An isoleucine in a loop, next to a phenylalanine, marked the binding site on the target, a DUF1874 domain-containing protein from Methylovulum psychrotolerans. The binder was a nanobody. Nothing was measured experimentally; all structures and binding effects were computed.

Target sequence: MCAQKPLTYIINSPILTNYGIWSFDGPLSVEAAKTFLADSFISAVGHTATAQFLSQLLGISISANRVQITLAPGDRALVLCLKTRLQEGRVLNAEEMAVIPYEIGLITRRQ

Starting nanobody: DVQLVESGGGLVQPGGSLRLSCAASESASNLNFMAWYRQGPGEQRELVAVIYNSGRKIYADSVKGRFTISRDNAKNMVYLLMSNLRPEDTAVYYCNRGENGPWGQGTQVTVSS

Backbone model:
Amino acid sequence: MCAQKPLTYIINSPILTNYGIWSFDGPLSVEAAKTFLADSFISAVGHTATAQFLSQLLGISISANRVQITLAPGDRALVLCLKTRLQEGRVLNAEEMAVIPYEIGLITRRQ
Amino acid sequence: DVQLVESGGGLVQPGGSLRLSCAASESASNLNFMAWYRQGPGEQRELVAVIYNSGRKIYADSVKGRFTISRDNAKNMVYLLMSNLRPEDTAVYYCNRGENGPWGQGTQVTVSS
Repeated sequence: MCAQKPLTYIINSPILTNYGIWSFDGPLSVEAAKTFLADSFISAVGHTATAQFLSQLLGISISANRVQITLAPGDRALVLCLKTRLQEGRVLNAEEMAVIPYEIGLITRRQ
Repeated sequence: DVQLVESGGGLVQPGGSLRLSCAASESASNLNFMAWYRQGPGEQRELVAVIYNSGRKIYADSVKGRFTISRDNAKNMVYLLMSNLRPEDTAVYYCNRGENGPWGQGTQVTVSS
């Protein structure tokens, strides 16, 4: 059985789509998150406001996409955990960005 | 450096079909995945479909059941077969290796009666 290369995602909720053995590591620094996304990744962030926030926070383009993903063993996803709700269509200035409470985690499917 | 060139766009009536092609300058089998994105008038670019080297596929909810992504490694091609097209599918379609990377010119698809 041919092993598949691990896939990298970014998501805005720690949703587990299937049973398995999972790890949830963190919190990660912004710099660690940027390093994790340095290679190719797929965004499964479903809300435009969250995607805009992540793009501003990480300094890389992150699109909003409504897709159904299932992580295979070895796959990983960065998870943005927000402590506040963001309004759709709102572009935050630097002052507003500085006060948004958040954490970044890493979900890995082990088995 | 891998260059990606999109083609196959055009004007089509609602309900019609169209196949887009993405030609890669190197073997497509060397890429972990290839993806199609689109950007409609006044909209942000969004993911349409992904095909992984394993053959696994992901589709945006808005196109699931109507679009099919496929790959021909011998020809270094990735395709997007679009069926039952609707006016809201009007966009410039791009192929790329994910969120990061230079974007090509894309190929225009216009669905209009």

Numbering ran sequentially along each chain, without an antibody scheme. The isoleucine, target I42, lay against binder F33, L47 and V50. Nearby, framework residues L47 and D61 made backbone hydrogen bonds with target N65 and R66, respectively. Each candidate was built from and compared with the best design so far, called the reference.

## Candidate 1

The substitutions were F to Y at position 33 in CDR1 and G to K at position 98 in CDR3. F33 had rested against target S40, F41 and I42, while G98 had grazed F41. Predicted affinity fell. Y33 exchanged packing against target F41 for a hydrogen bond to its backbone, K98 met target S40, and binder N100 bonded to the target S61 backbone. These polar gains may not have repaid the lost aromatic packing.

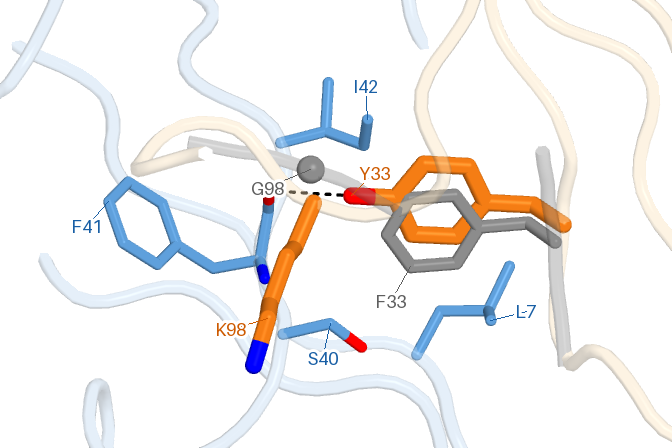
F to Y at position 33 and G to K at position 98, with old side chains gray, new ones orange, and target L7, S40, F41 and I42 blue. In every panel, a dashed line is a polar contact in that particular model; the text goes by what most predictions agree on, which may be fewer bonds.

## Candidate 2

Four CDR1 residues without persistent target contacts changed: A to I at position 28, S to L at position 29, N to S at position 30 and M to I at position 34. The candidate came out ahead in the prediction and became the reference. The new residues also lacked persistent contacts, leaving the gain unexplained, although an effect on loop shape was possible.

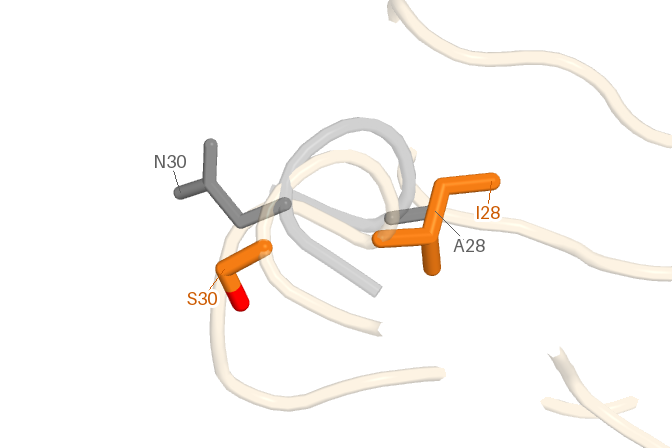
N to S at position 30 and A to I at position 28, with no target residue near enough to draw.

## Candidate 3

CDR3 changed from E to V at position 99. The glutamate had lain against target F41 and S63, hydrogen bonding to both the side chain and backbone of S63. Predicted affinity fell sharply, and the binder could not be placed reliably. Valine has no polar side-chain atoms, so loss of those bonds was the likely cause.

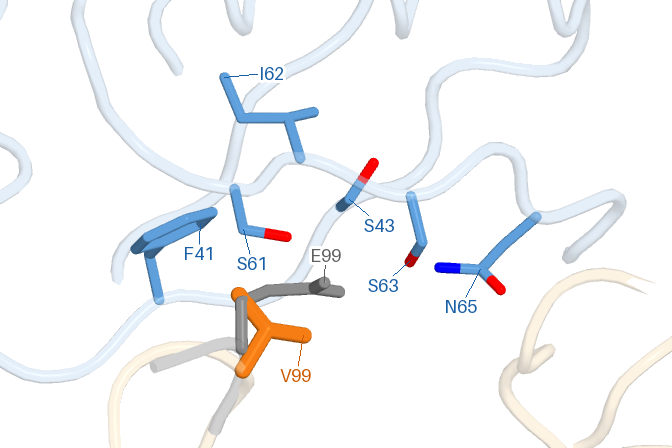
E to V at position 99, beside target F41, S43 and S63.

## Candidate 4

This candidate combined F to L at position 33, V to T at position 50, S to V at position 54 and Y to L at position 59. On the target, F33 had covered S40 through I42, V50 had met I42, S54 had met Q4, and Y59 had brushed V67 and Q68. The modelled interface deteriorated. Most contacts survived, but L33 lost target F41 and L59 lost Q68. A smaller, more polar surface around target F41 and I42 may have been responsible.

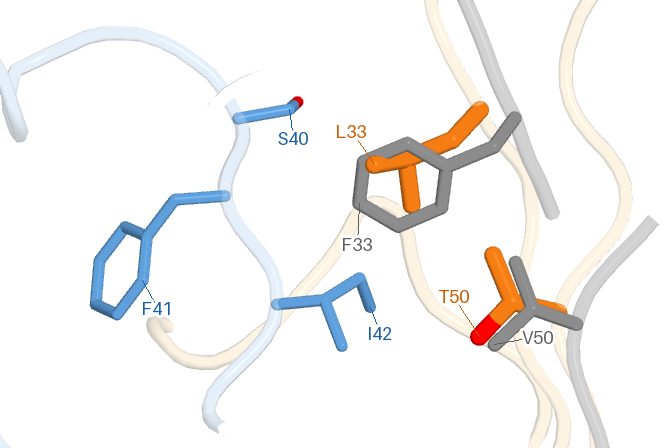
F to L at position 33 and V to T at position 50, with target S40, F41 and I42.

## Candidate 5

The substitutions were N to T at position 32, F to Y at position 33, Y to F at position 52 and S to R at position 54. N32 had contacted target K5, F33 the I42 loop and S54 target Q4, while Y52 had touched target L7 and hydrogen bonded to Y9. The set was computed to be strongly unfavorable. No dependable binding geometry emerged, so the loss could not be traced to any one contact.

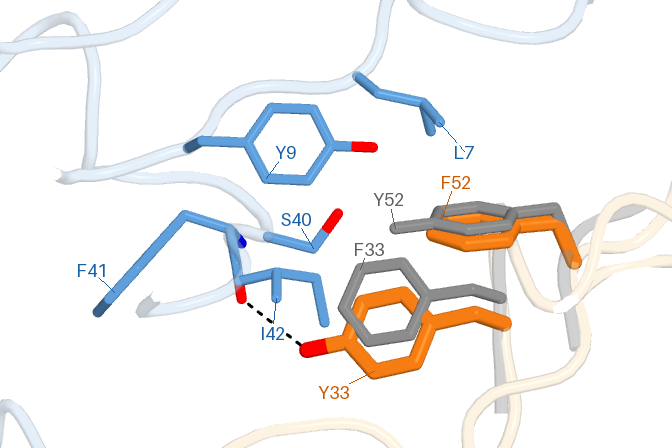
F to Y at position 33 and Y to F at position 52, near target L7, Y9, F41 and I42.

## Candidate 6

N to P at position 32 was paired with K to I at position 57. N32 had leaned on target K5, whereas K57 had no regular partner. The pair came out behind in the prediction. P32 lost K5 and only skimmed target L7, and I57 stayed unengaged, although binder N100 gained contacts with target F41 and the D39 backbone. Proline may have constrained CDR1 unsuitably.

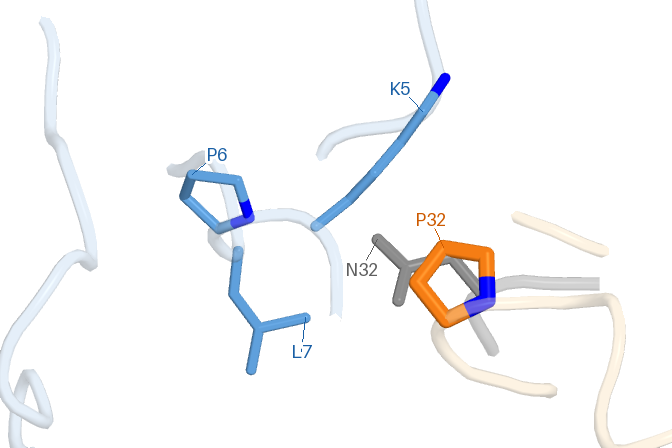
N to P at position 32, beside target K5, P6 and L7.

## Candidate 7

Here the substitutions were Y to I at position 59 and R to S at position 97. Y59 had grazed target V67 and Q68, and the R97 backbone had hydrogen bonded to target S40. Predicted affinity fell. S97 kept the backbone bond and I59 lost only marginal contacts, so the interface offered little explanation.

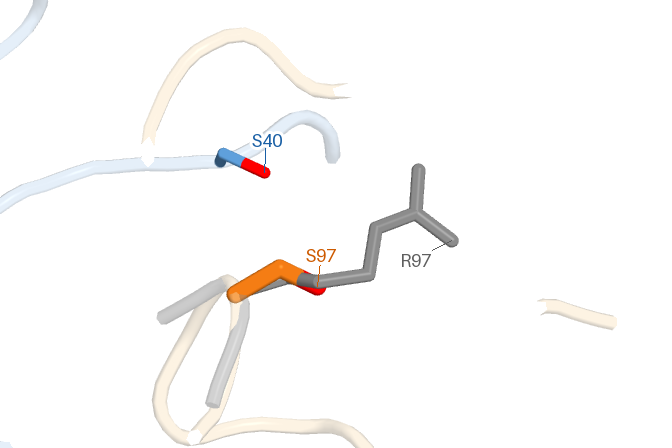
R to S at position 97, with target S40.

## Candidate 8

Y to F at position 52 accompanied N to D at position 100. Y52 had engaged target L7 and Y9, and N100 had lightly touched target F41, I60 and S61. The modelled interface deteriorated greatly, leaving the binder's placement uncertain. Phenylalanine kept the ring's bulk without its hydrogen bond, and aspartate added negative charge beside binder E99; either could have contributed.

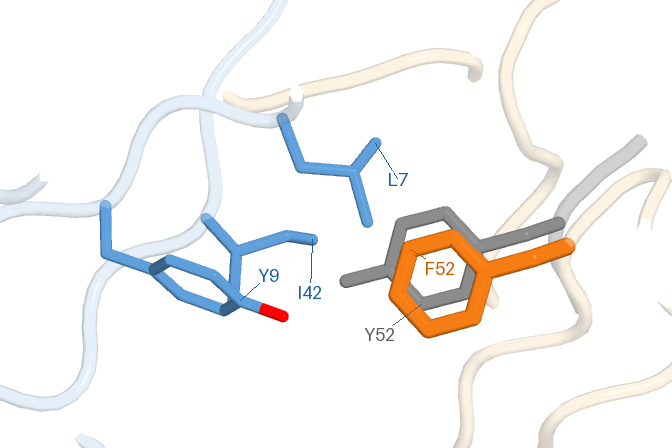
Y to F at position 52, near target L7, Y9 and I42.

## Candidate 9

This candidate carried N to R at position 32, R to I at position 56, R to V at position 97 and E to D at position 99. The old residues had, respectively, touched target K5, formed a salt bridge with D75, bonded to S40, and engaged F41 and S63. It came out far behind in the prediction, without a reliable complex. Removing the salt bridge and shortening the acidic side chain were plausible causes, but neither was isolated.

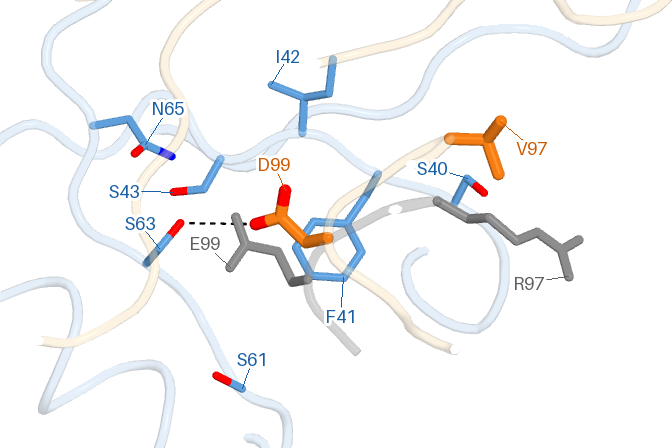
E to D at position 99 and R to V at position 97, with target S40, F41 and S63.

## Candidate 10

A single substitution, E to L at position 99, replaced the glutamate that met target F41 and bonded to S63. Predicted affinity fell steeply, and no trustworthy pose resulted. Leucine is closer to glutamate in size than valine is, which suggested that nonpolar bulk could not replace the carboxylate.

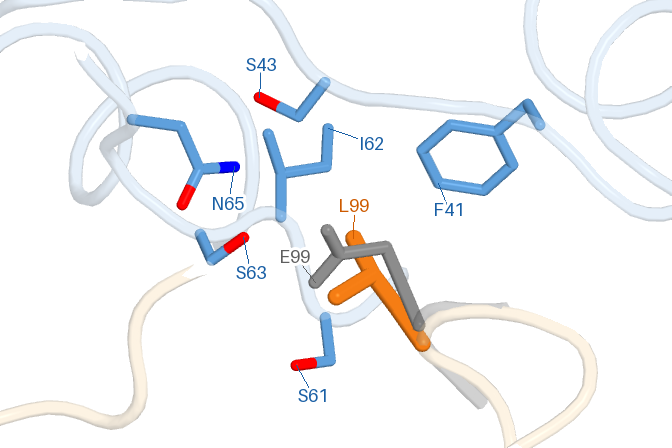
E to L at position 99, overlaid on the earlier design's pose beside target F41, S43 and S63.

## Candidate 11

The substitutions were S to G at position 54 and G to A at position 101. S54 had contacted target Q4, and G101 had made no lasting contact. The modelled interface improved, and both were carried into the new reference. G54 only brushed Q4 and A101 remained unengaged, but binder E99 gained a hydrogen bond to target S61 and packing against S61 and I62. CDR3 may have settled more closely, though neither substitution could be credited alone.

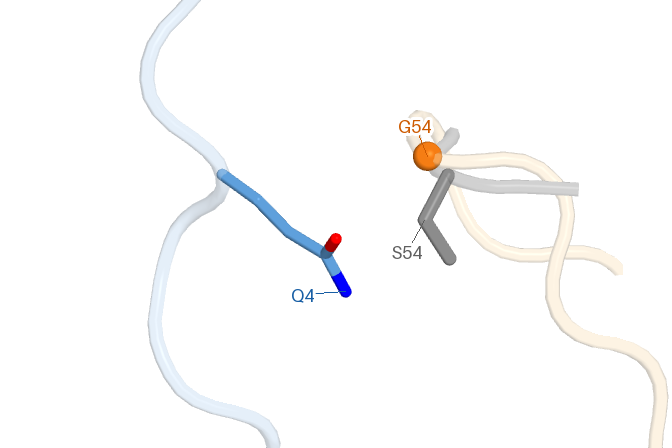
S to G at position 54, beside target Q4.

## Candidate 12

CDR2 changed from Y to S at position 52. In the current reference, the tyrosine lay against target L7 without its earlier bond to Y9. The substitution was computed to be favorable and was retained in the reference. S52 still touched L7, and binder I58 gained contact with target I69. Removing the ring probably let CDR2 approach more closely, which phenylalanine would not have allowed.

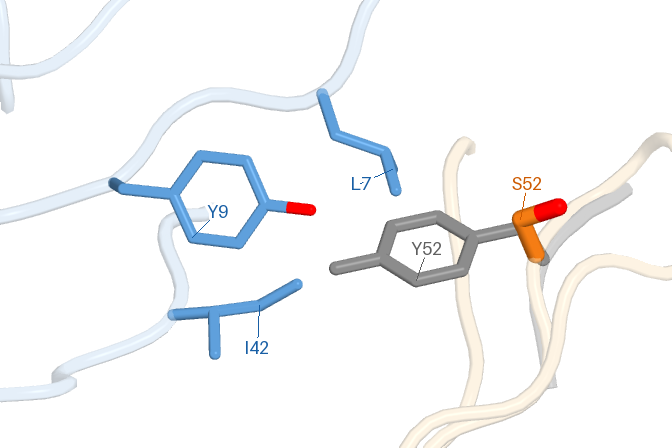
Y to S at position 52, near target L7, Y9 and I42.

## Candidate 13

S to N at position 52 was combined with G to D at position 54. S52 had contacted target L7, and G54 had skimmed Q4. Predicted affinity was essentially unchanged, and the reference stood. N52 kept the L7 contact, while D54 packed against Q4 and hydrogen bonded to it. That bond may merely have replaced interactions with water.

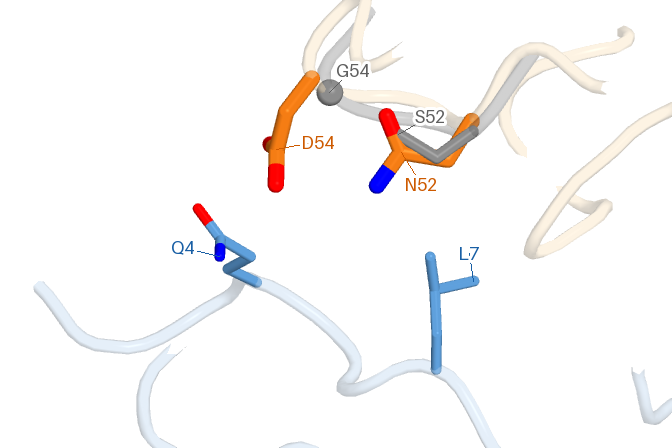
G to D at position 54 and S to N at position 52, with target Q4 and L7.

## Candidate 14

The substitutions were G to N at position 54, R to K at position 56, I to L at position 58 and G to Y at position 98. On the target, R56 had met L7 and paired with D75, I58 had contacted Y9, V67 and I69, and the glycines had grazed Q4 and S40. The candidate came out far behind in the prediction.

N54 bonded to target Q4, K56 kept the salt bridge and bonded to target Y9 and the T70 backbone, and Y98 met target D39 and S40. However, K56 lost target L7, L58 lost V67, and binder R97 lost its backbone bond to S40. These losses apparently outweighed the additions, perhaps because tyrosine displaced CDR3.

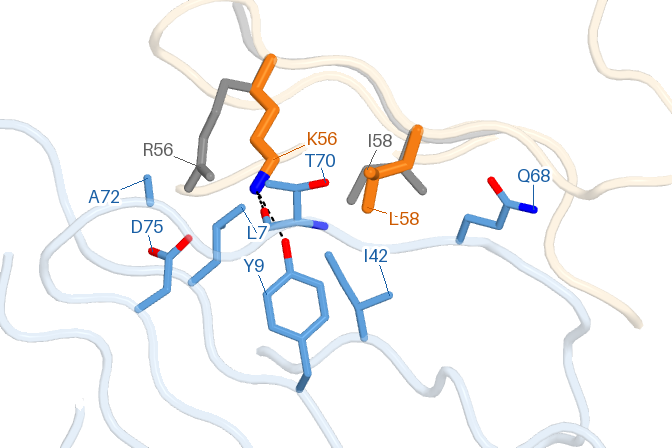
R to K at position 56 and I to L at position 58, near target L7, Y9, T70 and D75.

## Candidate 15

This candidate carried S to V at position 30, G to S at position 54, R to N at position 56 and I to V at position 58. S30 and G54 had brushed target K5 and Q4, respectively; R56 had engaged target L7 and D75, and I58 target Y9, V67 and I69. Predicted affinity fell. V30 lost its contact, S54 still grazed Q4, N56 only skimmed target A72 and D75, and V58 kept just V67. Binder E99 also lost target S61. The missing salt bridge and reduced hydrophobic packing probably contributed.

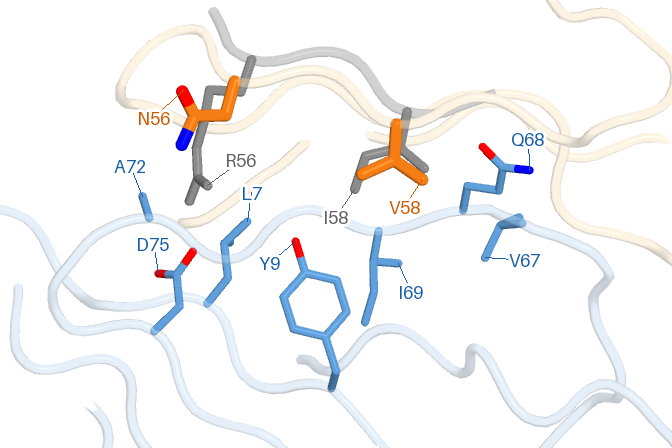
I to V at position 58 and R to N at position 56, with target Y9, V67, I69 and D75.

## Candidate 16

N to D at position 32 was paired with N to G at position 100. N32 had contacted target K5, and N100 had lain against target S61 and bonded to its backbone. The pair was computed to be unfavorable. D32 only grazed target K5 and L7, despite its charge complementing the lysine, and both G100 and binder E99 lost hold of S61. Glycine may have loosened CDR3.

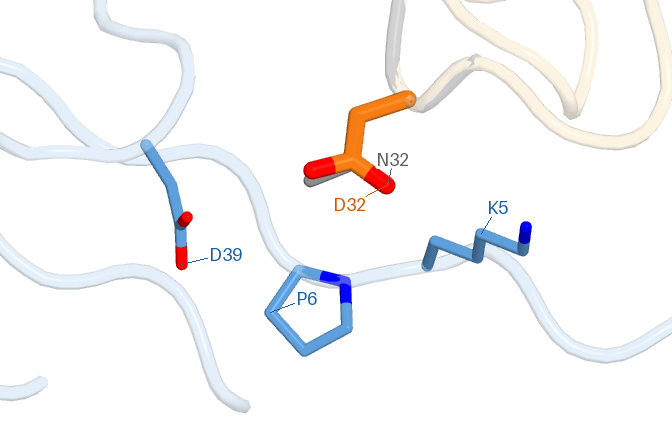
N to D at position 32, beside target K5, P6 and D39.

## Final design and target preferences

Candidate 12 was the overall best, coming out far ahead of the start in the prediction, with a confidently modelled interface. It carried I28, L29, S30 and I34 from candidate 2, G54 and A101 from candidate 11, and its own S52.

Final sequence: DVQLVESGGGLVQPGGSLRLSCAASESILSLNFIAWYRQGPGEQRELVAVISNGGRKIYADSVKGRFTISRDNAKNMVYLLMSNLRPEDTAVYYCNRGENAPWGQGTQVTVSS

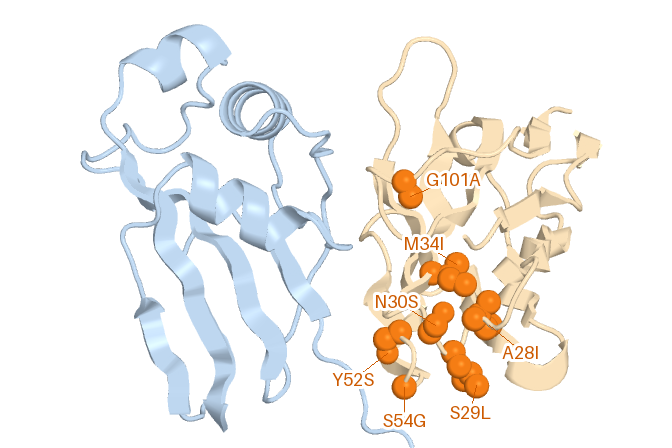
The whole final complex, with the target pale blue, the binder pale orange and side chains differing from the start as orange spheres.

The predictions most clearly favored glutamate at binder position 99, hydrogen bonding to target S61 and S63, and a small serine over tyrosine at position 52. Evidence from combined substitutions also supported phenylalanine at 33 and valine at 50 against the target's I42 loop, arginine at 56 opposite target D75, isoleucine at 58 against target Y9, V67 and I69, and asparagines at 32 and 100. Binder L47, D61 and R97 supplied backbone hydrogen bonds, though the first two were never varied.

The predictions disfavored nonpolar residues at position 99 and, less certainly, bulky residues at 98, phenylalanine at 52 and shorter side chains at 56 and 58. Overall, they favored preserving the existing packing over adding hydrogen bonds at its expense.